Client: The target is the tRNA threonylcarbamoyladenosine biosynthesis protein TsaE: MMFSVVTSAPEQTWRVGEMLGKRLGAGDTLCLYGDLGAGKTSFSYGVALGLEVKERYITSPTFTFVNEYEGRVPFYHIDLYRLKGAEELESIGFEEYPGSDGVTVIEWAERAEDALPEERLSVYLTYVNENSREIGFLGEGDRYRKLIEELKQELKKAAG

The starting nanobody, numbered sequentially, is: QVQLVESGGGLVQAGGSLRLSCAASGFFSLGVVLHWYRQAPGKEREWVAAIFRRHNAKHYADSVKGRFTISRDNAKNTVYLQMNSLKPEDTAVYYCNVEYWPFDGGDIPYWGQGTQVTVSS

Consultant: All structures and binding changes here are computed predictions, not observations.

Client: Will the target be bound less tightly after W101F?

Consultant: No, more tightly, by prediction, and this mutant becomes the incumbent. In CDR3, both rings lie against the target's F3, V5, K152, L155 and K156, with a backbone hydrogen bond to V6. Binder D107 gains a salt bridge to K156, while F103 loses target M19. The smaller ring may fit more comfortably.

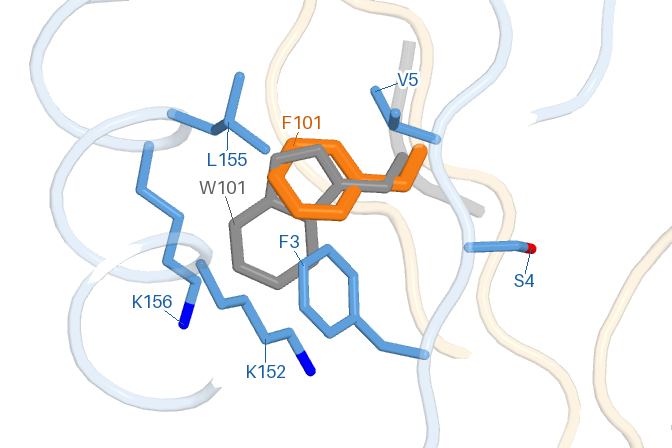
W101F beside target F3, V5, K152, L155 and K156, with the old side chain gray, the new one orange and the target's residues blue. Dashes in these pictures mark polar contacts in a single prediction; the description keeps to bonds found in a majority of the models.

Client: Weaker or stronger: the binder with R54L+A57S+P102S?

Consultant: Far weaker, as modelled, with no reliable placement on the target. In CDR2, R54 rests on target T126 and A57 on Y124, while CDR3's P102 only grazes V5 and V6. Losing proline might loosen the loop, but no mutation is tested separately.

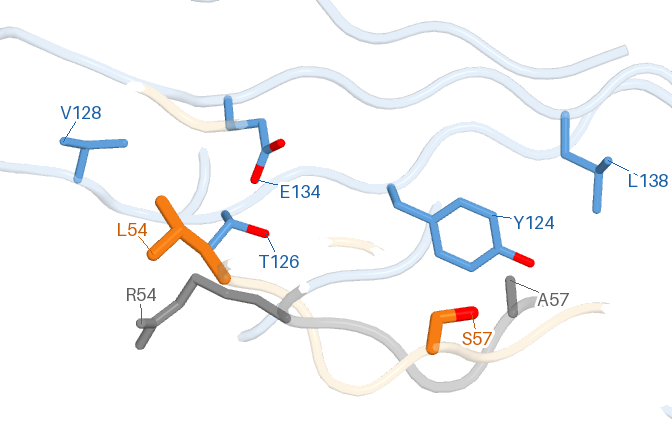
R54L and A57S near target Y124, T126 and E134.

Client: Does G31A+F101L+D104G+D107Y bind more tightly or more loosely than the incumbent?

Consultant: More tightly, the predictions say, so all four mutations carry forward. In CDR3, L101 keeps the ring's contacts except target K152, G104 skims the target's C-terminus, and Y107 lies against K156 in place of the salt bridge. In CDR1, A31 makes no steady contact, though neighbouring V32 now meets target E134. Removing two acidic side chains is evidently tolerated, but the credit is shared.

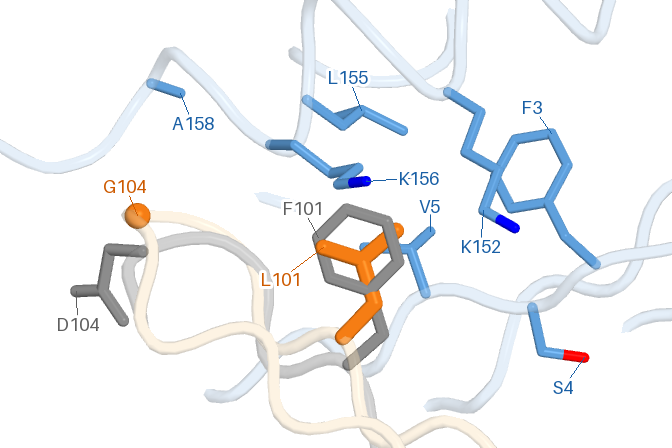
F101L and D104G with target F3, V5, L155, K156 and A158.

Client: Does G105A make this a weaker binder?

Consultant: No, predicted binding is about unchanged, and the incumbent stays. This CDR3 glycine only brushes target L155, A158 and A159, and alanine brushes just A159, so the methyl seems to add little. Binder A31 replaces V32 against target E134.

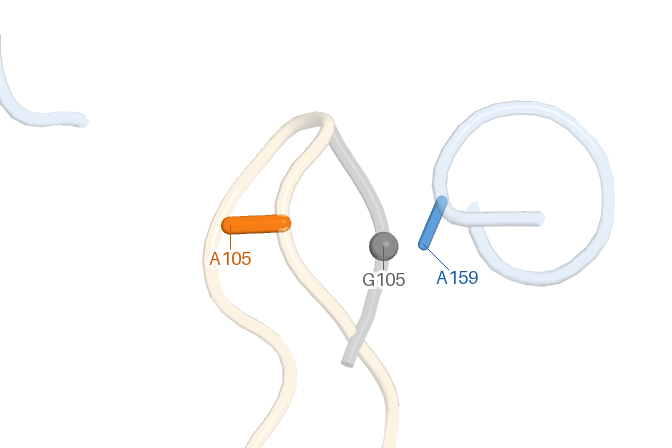
G105A beside target A159.

Client: Will the target be held less tightly after A50M?

Consultant: Yes, less tightly in the model. Either residue at this CDR2 position touches target M2. With methionine, binder W47 also reaches M2, but V33 and F52 lose it, and V33 loses target F3 too. The longer side chain probably crowds out its neighbours.

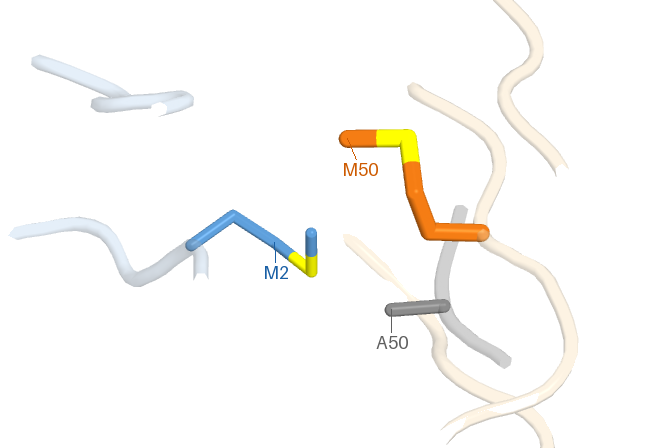
A50M beside target M2.

Client: Weaker or stronger with K58D?

Consultant: Neither, as computed, so K58 stays. This CDR2 lysine hardly reaches target M2, and aspartate has no steady contact. Reversing a charge at the margin appears to matter little.

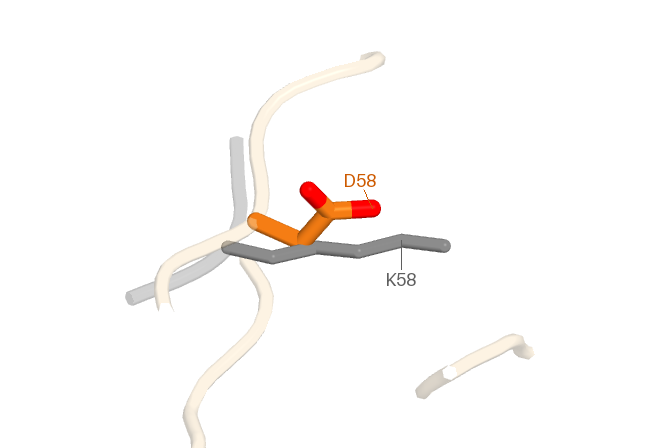
K58D, with no target residue close enough to be drawn.

Client: Is the R54N mutant tighter or looser than the incumbent?

Consultant: Neither; it is expected to bind about as well, and is not kept. Asparagine rests on target T126 as arginine does, suggesting that this CDR2 contact needs neither arginine's length nor its charge.

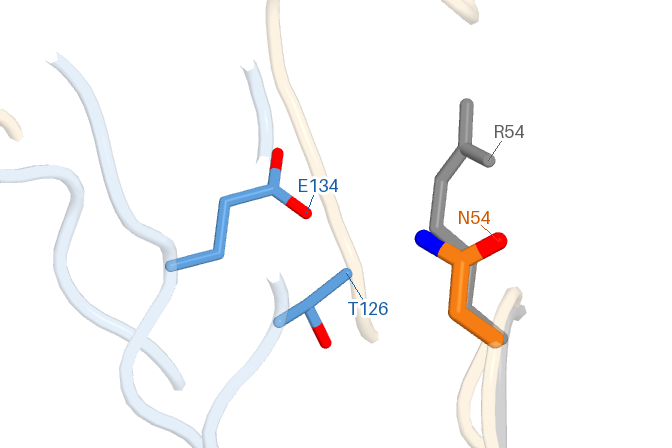
R54N near target T126 and E134.

Client: Does F52L+H55Y+L101S weaken binding?

Consultant: Yes, the prediction is weaker. In CDR2, L52 keeps target Y124 but gives up M2 and G136, while Y55 keeps histidine's contacts, adds G34 and hydrogen-bonds to the L125 backbone. In CDR3, S101 retains only the backbone bond to target V6, abandoning F3, V5, L155 and K156. That lost nonpolar contact plausibly outweighs the gains, though it isn't isolated.

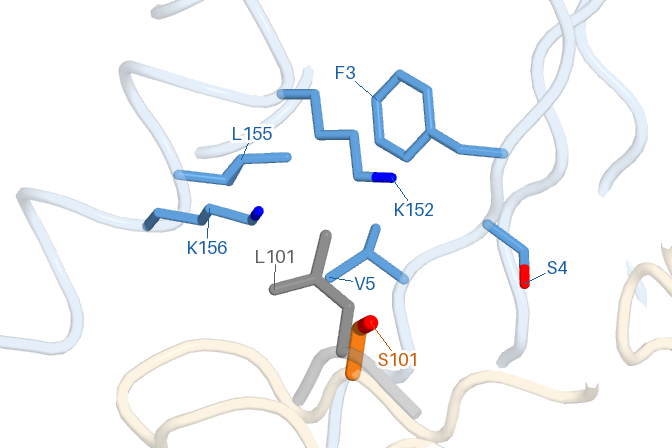
L101S with target F3, V5, L155 and K156.

Client: Will binding be looser after A50F+F52I+F103E?

Consultant: Yes, far looser by prediction, and the model cannot place the binder with confidence. The incumbent's A50 and F52 meet target M2, while CDR3's F103 nestles among T7, Q12, R15, V16 and L155. Glutamate would put a charge in that partly nonpolar site, and a ring at 50 could crowd M2. Either might contribute.

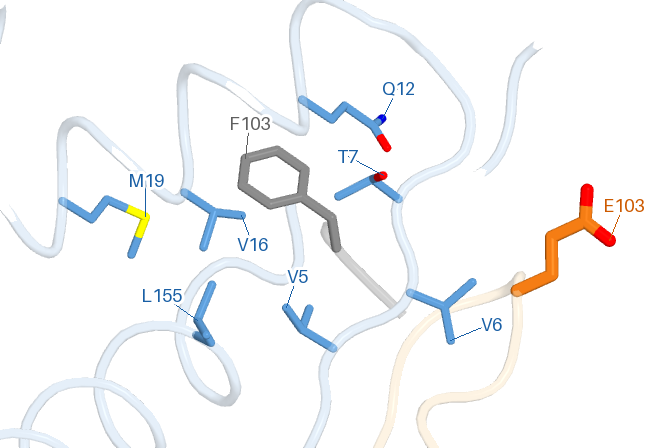
F103E laid onto the earlier design's pose, near target V6, T7, Q12, V16 and L155.

Client: Weaker or stronger with H35R+E99K+P102R+G104S?

Consultant: Much weaker, as computed, with no dependable binding mode. The incumbent's H35 in CDR1, and P102 and G104 in CDR3, make only glancing contacts, but CDR3's E99 forms a salt bridge with target K152. Lysine would turn that attraction into repulsion, a reasonable suspect among several.

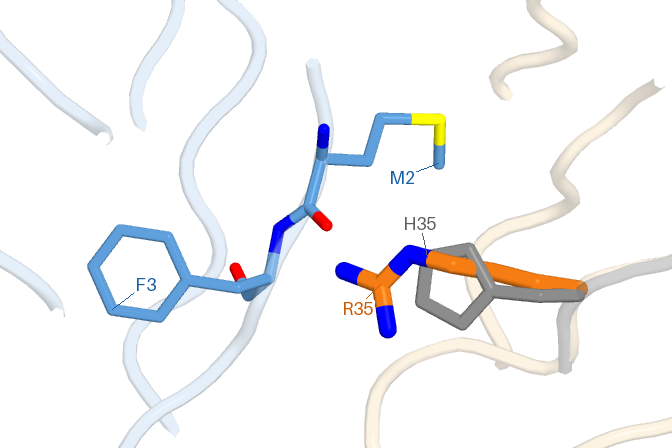
H35R laid onto the earlier design's pose, near target M2 and F3.

Client: Does V32T+F52M+H55F bind more tightly or more loosely than the incumbent?

Consultant: More tightly, in the model, and it becomes the incumbent. In CDR1, T32 replaces valine's contacts with target S4 and E134 with a hydrogen bond to E134. Binder S29 bonds to E134 too, and A31 settles against it and T126. In CDR2, M52 keeps target Y124 and G136 but leaves M2. F55 gives up histidine's hydrogen bond to T126 and lies across target Y33, G34 and Y124. Hydroxyls suit a carboxylate and a ring suits tyrosines, so both changes may help.

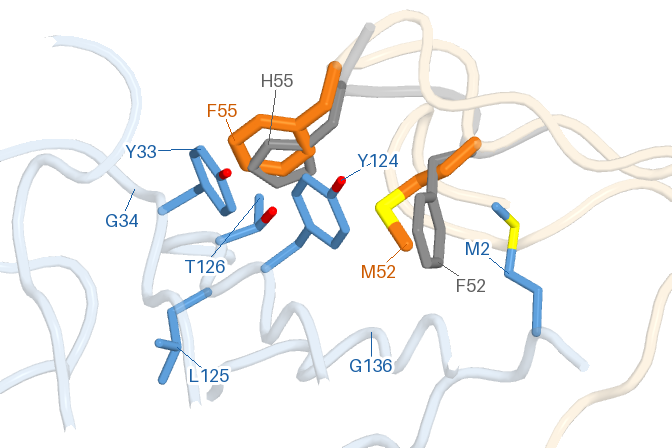
F52M and H55F with target M2, Y33, G34, Y124, T126 and G136.

Client: Does L101F make this a weaker binder?

Consultant: Yes, weaker by prediction, although the ring keeps leucine's contacts and regains target K152. Elsewhere, binder S29 and A31 lose target E134, and R54 loses a salt bridge to target D35. Extra bulk in CDR3 may shift the whole binder, which would fit phenylalanine's earlier advantage over tryptophan.

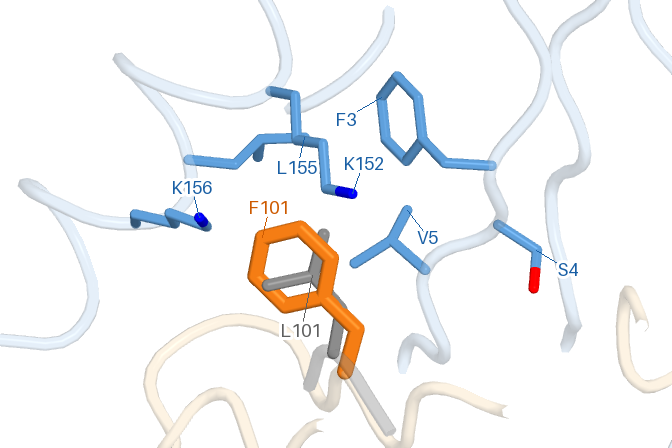
L101F with target F3, V5, K152, L155 and K156.

Client: Will the target be bound less tightly after H35L+M52T+E99R+Y100W?

Consultant: Yes, far less tightly, as modelled, and no trustworthy complex emerges. The incumbent's H35 is marginal, but M52 covers target Y124 and G136, Y100 in CDR3 leans on V6, and E99 pairs with K152. Threonine may be too short, and arginine could repel that lysine; the causes cannot be separated.

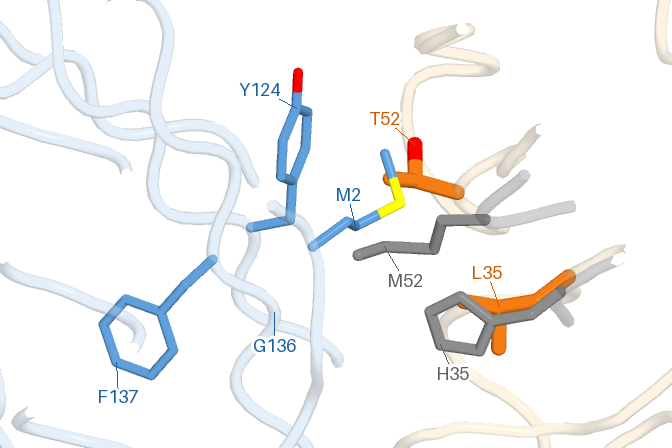
M52T and H35L laid onto the earlier design's pose, near target M2, Y124 and G136.

Client: Weaker or stronger with S29F+F55Y+E99R+L101Y?

Consultant: Far weaker is the prediction, and the placement is uncertain. Phenylalanine cannot make S29's hydrogen bond to target E134, F55Y adds a hydroxyl to the ring lying on target Y33 and Y124, and L101Y adds bulk where leucine does well. Every mutant with a positive charge at 99 fares very poorly, though always alongside other mutations.

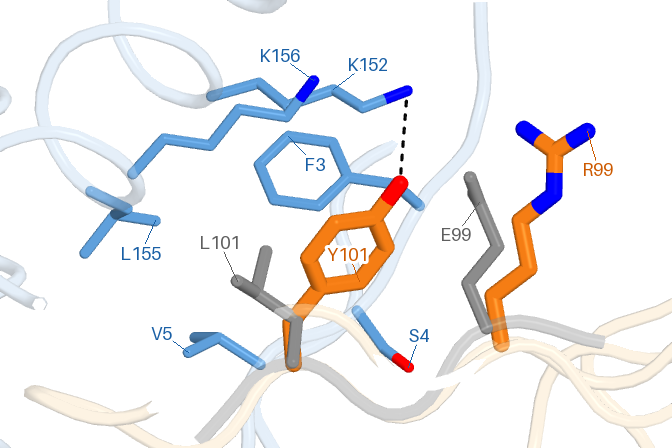
L101Y and E99R near target F3, V5, K152, L155 and K156.

Client: Is P102I tighter or looser than the incumbent?

Consultant: Looser, as computed. Both residues only skim target V5 and V6, isoleucine also brushing A159, and binder H59 loses its hydrogen bond to the target's M1 backbone. The local contacts explain little. Proline may brace CDR3 between L101 and F103, which both bond to V6.

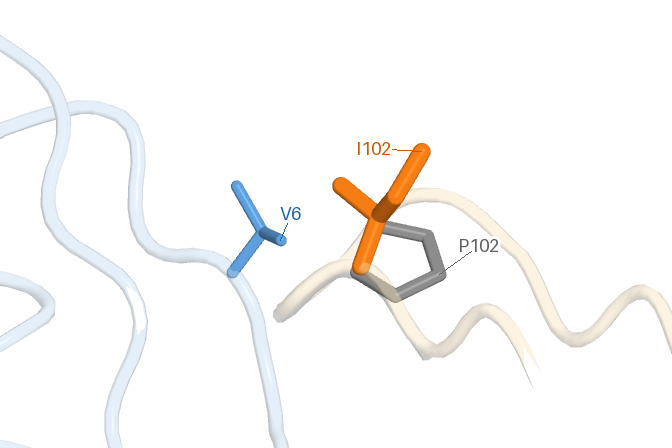
P102I beside target V6.

Client: Does H35F+L101W+G104W weaken binding?

Consultant: Yes, the model has it far weaker, despite added contacts. F35 presses on target M2 where histidine hardly reaches, W101 adds K152, and W104 meets Q12 and A158. However, binder E99 loses its salt bridge to K152. The bulky rings may disturb the fit together.

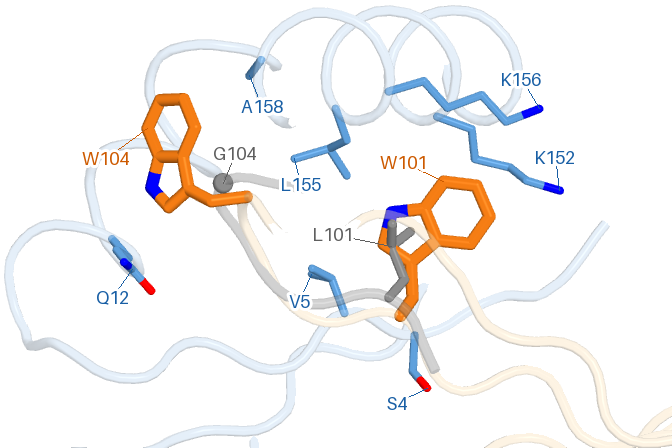
L101W and G104W with target V5, Q12, K152, L155, K156 and A158.

Client: Which design is best overall?

Consultant: The incumbent, carrying G31A+V32T+F52M+H55F+W101L+D104G+D107Y relative to the start. It is predicted to bind far better than the starting nanobody, with a confidently modelled interface.

Its sequence is: QVQLVESGGGLVQAGGSLRLSCAASGFFSLATVLHWYRQAPGKEREWVAAIMRRFNAKHYADSVKGRFTISRDNAKNTVYLQMNSLKPEDTAVYYCNVEYLPFGGGYIPYWGQGTQVTVSS

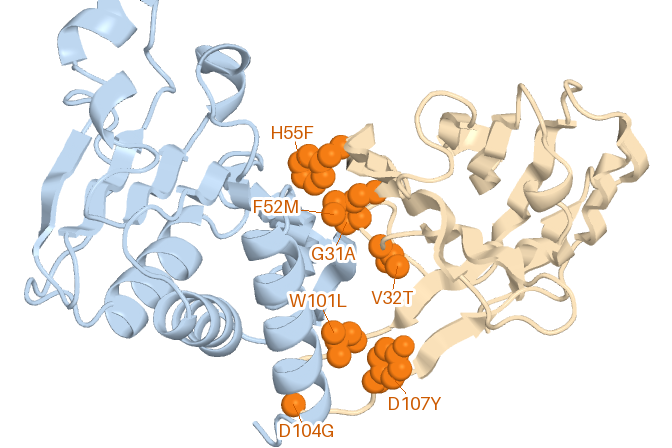
The whole final complex, with the target pale blue, the binder pale orange and side chains that differ from the start as orange spheres.

Client: What does this target want from a binder?

Consultant: The predictions favor a CDR3 that hydrogen-bonds through the backbones of 101 and 103 to target V6. Position 101 suits a medium nonpolar side chain, leucine, against target F3, V5, L155 and K156. The best design also keeps proline at 102, phenylalanine at 103 against target V16 and L155, and glutamate at 99 facing K152.

In CDR1, they favor small hydroxyl side chains at 29 and 32 for target E134. In CDR2, they favor alanine at 50 beside target M2, with methionine at 52 and phenylalanine at 55 around target Y124. The support for 29, 32, 52, 55, 99 and 103 comes from contacts and combined mutations, so it is less certain. Positions 54, 58 and 105 tolerate the single changes tried.

They argue against extra bulk at 50 or 101 and against replacing P102, and more tentatively against serine at 101, a positive charge at 99 or an acid at 103. Added contact is no advantage in these predictions when it costs interactions elsewhere.